# A nanobody against a thioesterase domain-containing protein from Bacillota

The binder covers a sheet of strands and its neighbouring loops on a thioesterase domain-containing protein from Bacillota. This surface mixes hydrophobic patches with charged side chains, many of them acidic. The structures here are modelled, so every effect on binding is a prediction rather than a measurement.

Target sequence: MPDINVNDDIALKIKNDPFPKHMGVEIIELSPGFARVSMKVQEHMTNILRITHGGVVFTLADVALGIASNARGSAAVAVNVNINFIRASRPGDVLIATAEEVHLGRRTANYRITIEDDDGKVVAMAQGLVFRES

Starting nanobody: QLQLVESGGGLVQPGGSLRLSCEASGFTRRIQSRGWYRQAPGKQRELVAFIRVIGKTKYADSVKGRFTISRDNAKNTVYLQMNSLRPEDTAIYYCAARLRRGLDSYLYWGKGTPVTVSS

Numbering is sequential along each chain, not an antibody scheme. All replacements are in the binder, whose three binding loops are CDR1, CDR2 and CDR3.

## CDR2 and CDR3 around the acidic loop

Step 1 makes K56→N + R100→A, and predicted affinity falls. In the starting design, K56 of CDR2 only grazes target D118. R100 of CDR3 lies against target T114, E116 and V122, forms a salt bridge with E116 and hydrogen-bonds to the G120 backbone. The variant cannot be placed reliably. Losing the arginine is the likelier cause, though the replacements are not separated.

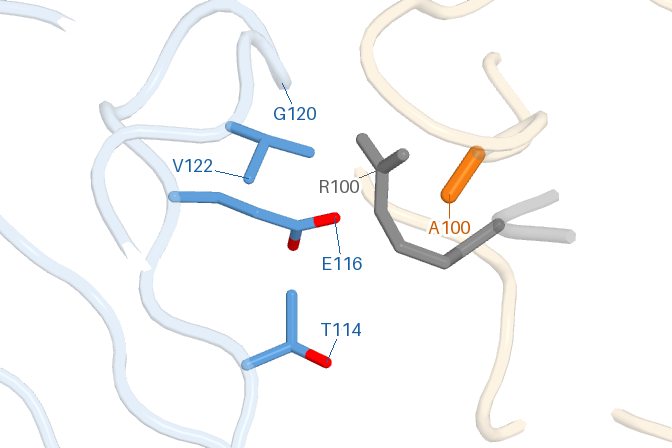
R100→A near target T114, E116, G120 and V122, with the old side chain gray, the new one orange and target residues blue. These views use one predicted model apiece and draw its polar contacts as dashes; the discussion ignores those that don't recur across predictions.

In step 2, R100→N + L103→F is a poorer predicted binder than the start. L103 of CDR3 ordinarily rests on target V122 and M125, but the new arrangement is uncertain. Asparagine cannot keep the salt bridge to target E116, and phenylalanine may be too bulky; either could matter.

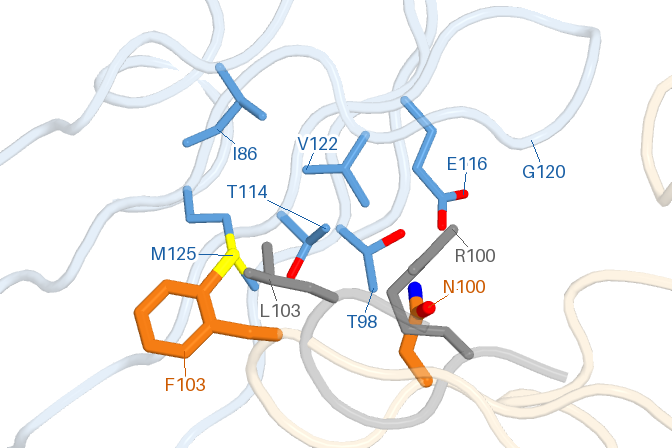
R100→N + L103→F beside target T114, E116, V122 and M125.

K56→R, in step 3, leaves predicted affinity about level. A glancing contact with target D118 becomes a salt bridge, yet this brings no clear benefit, and the starting design stays.

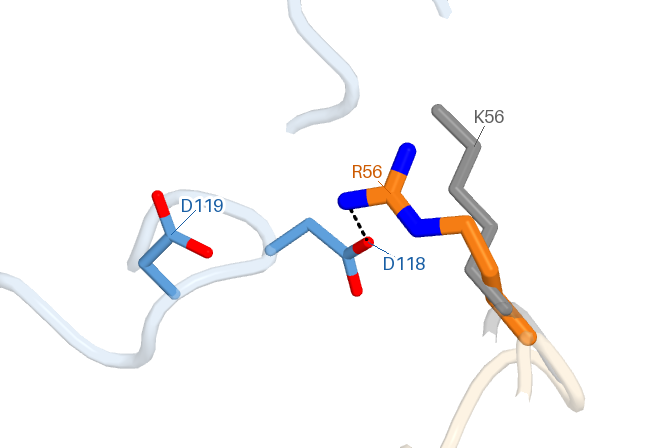
K56→R beside target D118 and D119.

## CDR1 and CDR2 on the strands

Step 4 introduces I31→T + R101→M, and the modelled interaction gets stronger. I31 of CDR1 hardly reaches target R36, whereas threonine sits against target I28 and E29 and hydrogen-bonds to E29 and R36. Neither residue at CDR3 position 101 makes a steady contact here, so the hydroxyl is a plausible but unproven explanation. Binder R29 and Q32 lose hydrogen bonds along the way. Both replacements are carried forward.

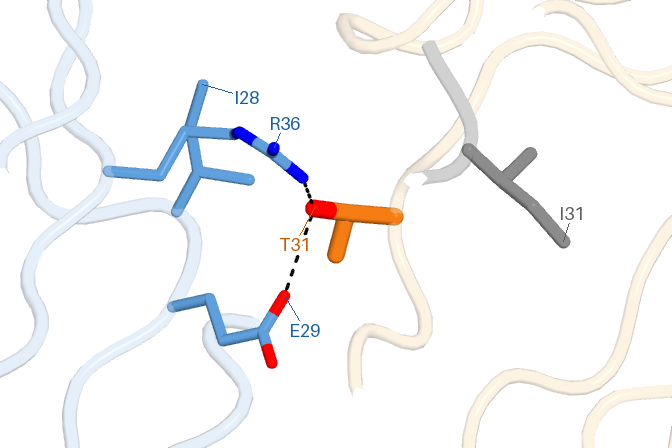
I31→T near target I28, E29 and R36, with the old binder laid onto the new pose.

R29→L in step 5 brings a large predicted loss. In the best design so far, R29 of CDR1 leans on target F34; with leucine, no dependable pose emerges. Arginine's flat guanidinium group may suit the aromatic ring better than a branched aliphatic chain does.

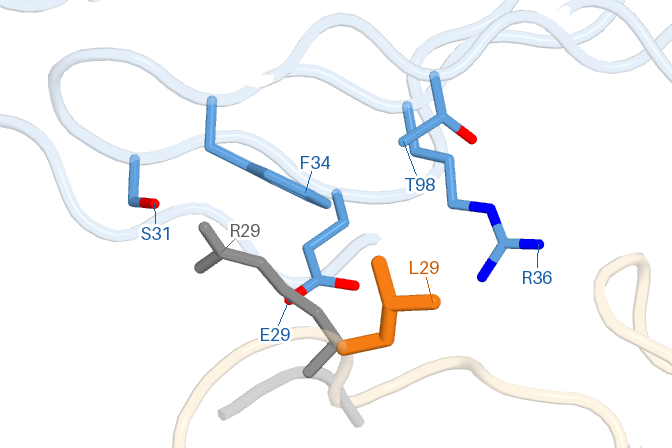
R29→L near target S31, F34 and R36.

With T31→I + I54→V in step 6, the modelled interaction gets weaker. Isoleucine removes the hydroxyl next to target E29 and R36, while valine shortens a CDR2 side chain that touches target V94, I96 and D118. The binder's placement is unclear, and both changes may contribute.

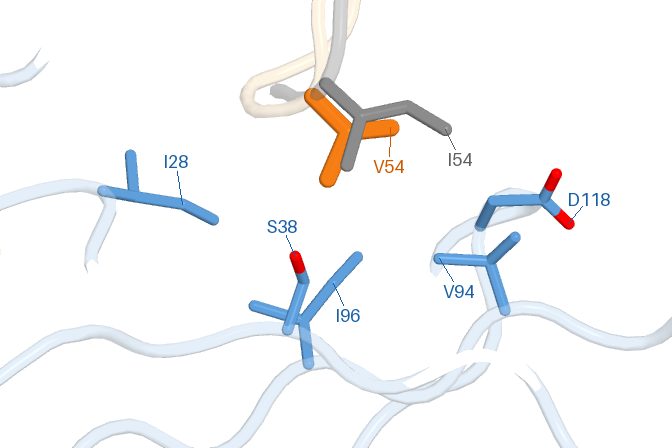
I54→V near target V94, I96 and D118.

Step 7 tries I54→K, and predicted affinity falls sharply. The new contacts cannot be read with confidence. Lysine would bring a charge to where isoleucine meets target V94 and I96, which is probably costly on such a hydrophobic patch.

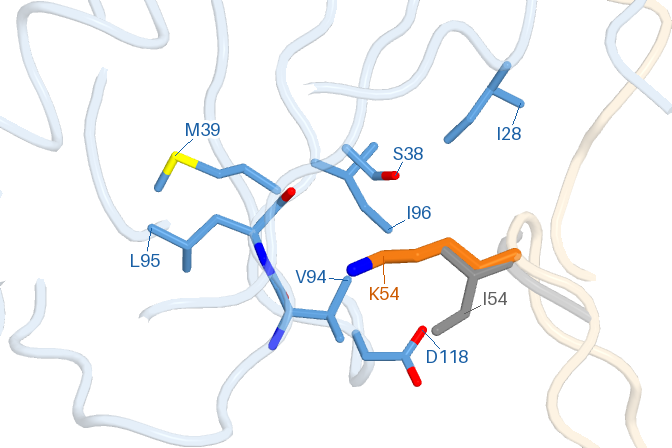
I54→K near target V94, I96 and D118, with the variant laid onto the earlier design's pose.

In step 8, R29→Y makes little difference to predicted binding. Tyrosine keeps the contact with target F34 and adds target R36, which binder V53 now also touches. This fits the idea that a flat group suits the site. The best design so far retains R29.

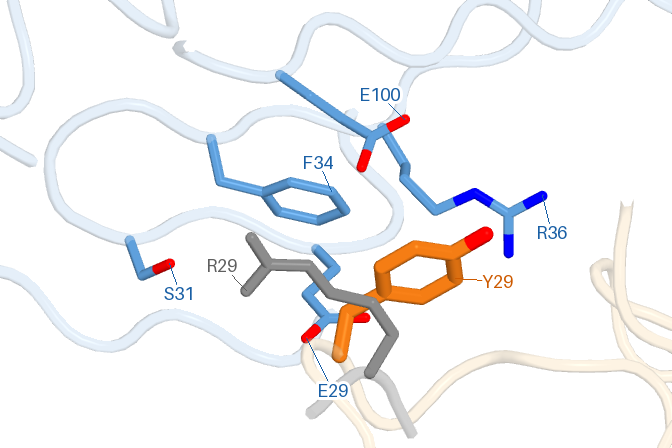
R29→Y beside target F34 and R36.

R29→M, step 9, gives a poorer predicted binder. The model no longer settles on a pose. Methionine is long and flexible but has no flat group to lay against target F34, suggesting that length alone is insufficient.

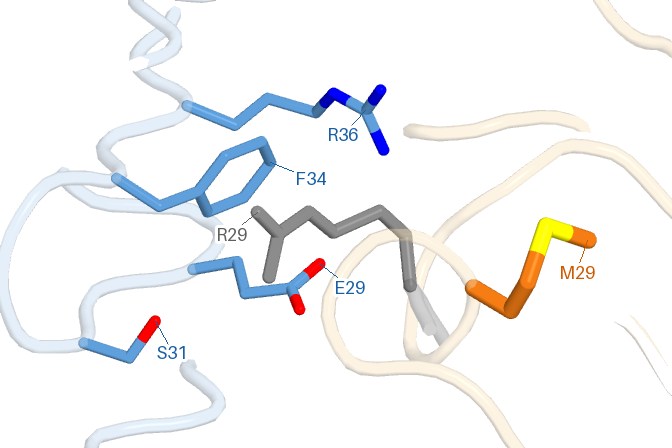
R29→M near target S31, F34 and R36.

Step 10 makes T31→R, and predicted affinity rises. The pose shifts: where threonine bonds to target E29 and R36, arginine makes backbone hydrogen bonds with both, stays against E29 and also bonds to the backbone of target M1. Its long polar side chain plausibly supplies that reach. Binder R30 takes over target F34 from R29 and pairs with target E100, while binder R52 trades its salt bridge with target D119 for a bond to that residue's backbone. R31 is kept.

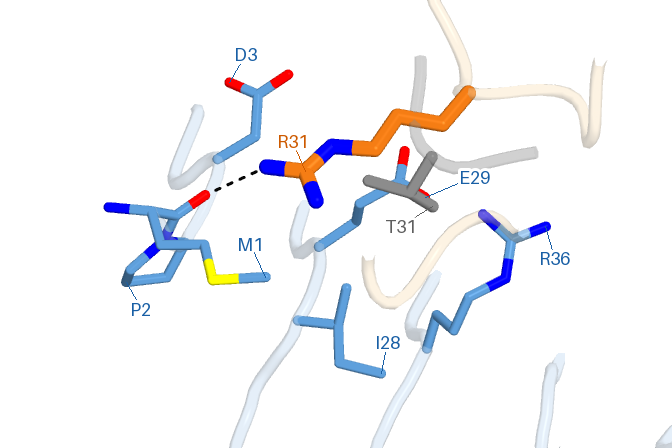
T31→R near target M1, I28, E29 and R36.

## The CDR3 and CDR1 sides of the site

In step 11, L103→V + D104→R produces a predicted loss. The shorter valine only brushes target I86, V122 and M125, where leucine sits firmly on the latter two. Binder D104 forms a salt bridge with target R112, but arginine, now of like charge, finds no steady partner. The pose shifts and other contacts rearrange, so neither replacement can be singled out.

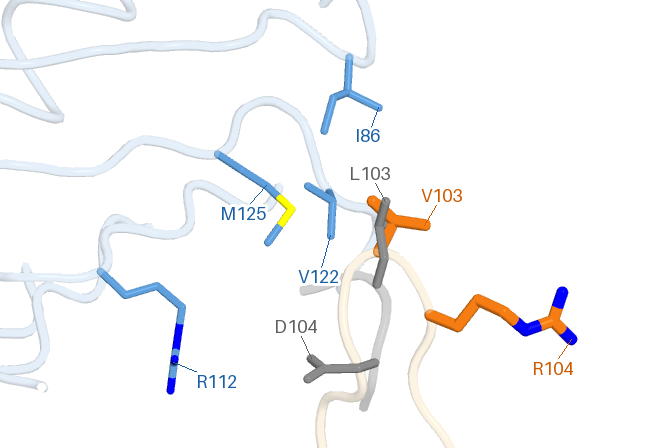
L103→V + D104→R near target I86, R112, V122 and M125.

With R31→L in step 12, the modelled interaction gets much weaker. No trustworthy pose remains. Leucine's side chain cannot hydrogen-bond to target M1, and its hydrophobic character seems ill suited to the polar surroundings of target E29 and R36.

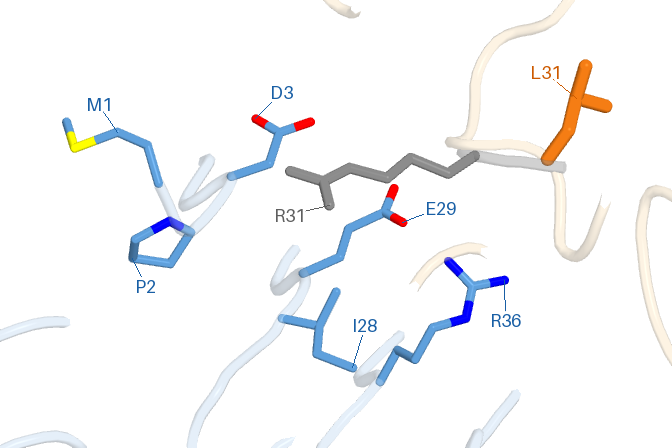
R31→L near target M1, D3, E29 and R36.

## CDR2 between the hydrophobic patch and the acidic loop

Step 13, R52→L, is about neutral for predicted affinity. Leucine still touches target D119 but loses the hydrogen bond to its backbone. Binder K58 picks up such a bond, which may compensate. R52 stays in the best design so far, though its charge appears dispensable.

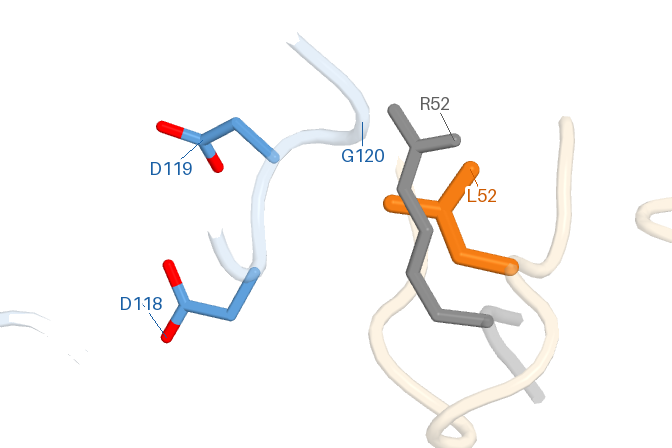
R52→L beside target D118, D119 and G120.

I54→T + M101→R, in step 14, leaves the modelled interaction about as strong as before. Threonine keeps target I96 but loses I28. M101 by now lies on target T98, T114 and E116 and makes a backbone hydrogen bond with R112, all of which arginine gives up. In the shifted pose, a salt bridge between binder R52 and target D118 may offset some of this. Neither replacement is kept.

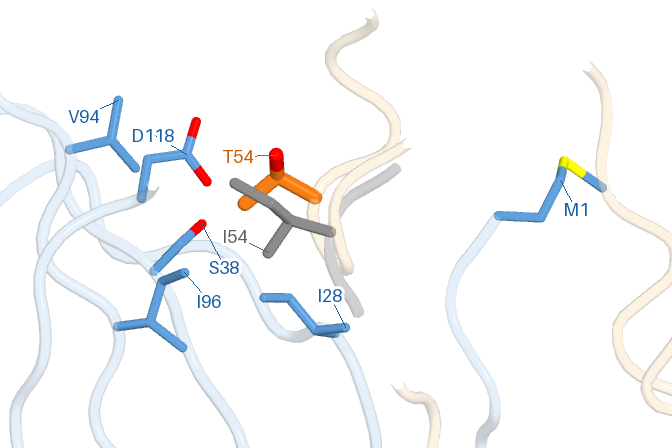
I54→T near target I28, V94 and I96.

Step 15 combines I54→V + G55→N, and predicted affinity falls. Valine retains target I96 and loses I28, while position 55 has no steady contact before or after. Threonine loses the same contact in step 14 without a net penalty, so the contacts do not fully explain this result.

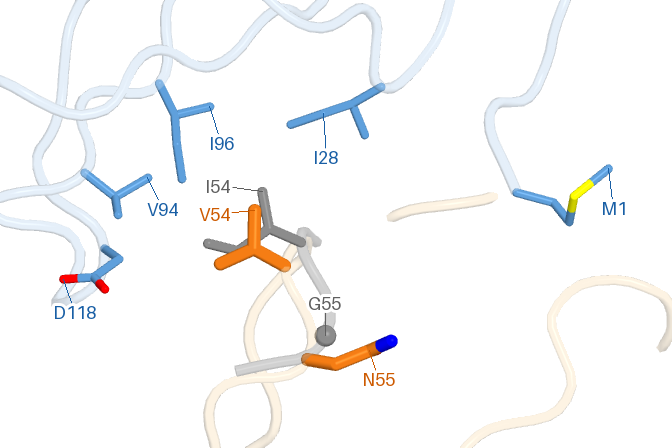
I54→V + G55→N near target I28, V94 and I96.

V53→Q in step 16 makes a far poorer predicted binder. Valine rests against target R36, and the glutamine variant cannot be positioned with confidence. A longer, polar side chain may not fit the space.

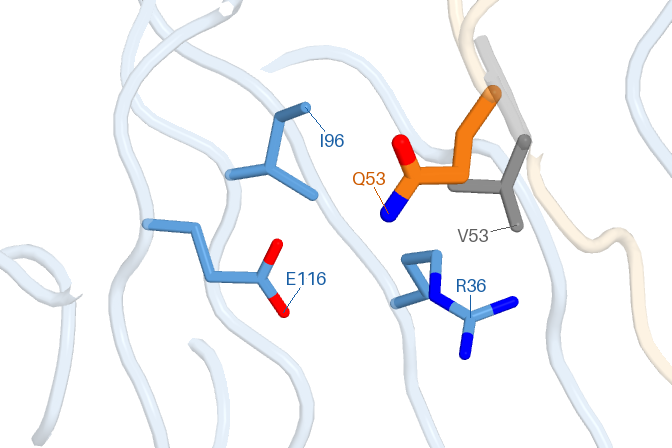
V53→Q near target R36, I96 and E116.

In step 17, R52→N yields a predicted gain. Arginine's contacts with target D119 give way to a hydrogen bond to the backbone of target D118, perhaps because a compact amide fits this loop more easily. CDR1 also adjusts: binder R29 returns to target F34, and R30 leaves target F34 and E100 for D3 and E29. N52 is kept.

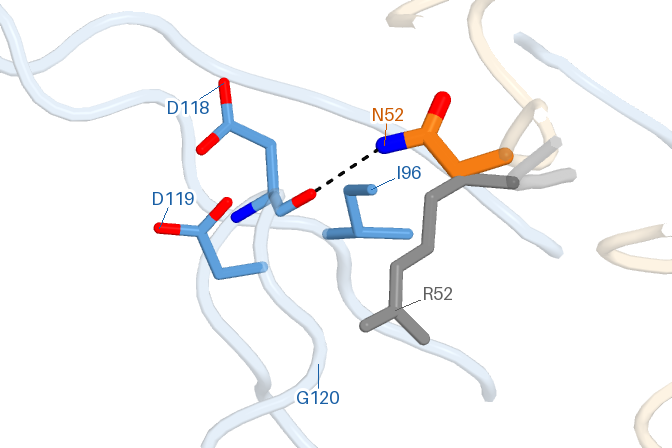
R52→N beside target D118, D119 and G120.

## The whole interface

The best design overall carries I31→R + R52→N + R101→M. It is a far better predicted binder than the start, with an interface modelled at moderate confidence.

Final nanobody: QLQLVESGGGLVQPGGSLRLSCEASGFTRRRQSRGWYRQAPGKQRELVAFINVIGKTKYADSVKGRFTISRDNAKNTVYLQMNSLRPEDTAIYYCAARLRMGLDSYLYWGKGTPVTVSS

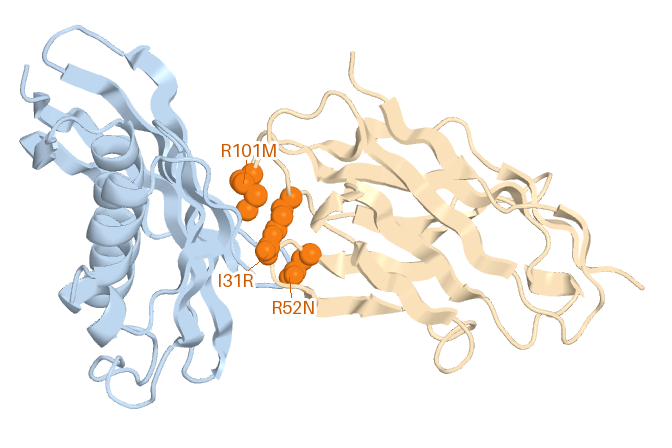
The final complex, with the target pale blue, the binder pale orange and side chains that differ from the start as orange spheres.

## What this target wants from a binder

In CDR1, the predictions favor a flat group at position 29, arginine or tyrosine, against target F34. Position 31 prefers a hydrogen-bond donor, especially arginine, which in the final model reaches target M1 and forms a salt bridge with D3. Leucine is strongly disfavored at both positions.

In CDR2, they favor asparagine at 52 beside the target D118 backbone, and branched hydrophobic V53 and I54 on the patch around target I28 and I96. Binder K56 pairs with target D118 and D119. Avoid glutamine at 53 and lysine at 54.

In CDR3, the final model places binder R98 against target E116, M101 on T98, T114 and E116, L103 on V122 and M125, and D104 against R112. The evidence here comes only from paired replacements, and it does not establish that M101 is needed. It favors keeping leucine at 103 and an acid at 104, and cautions against shortening R100, although that residue is not among the final contacts.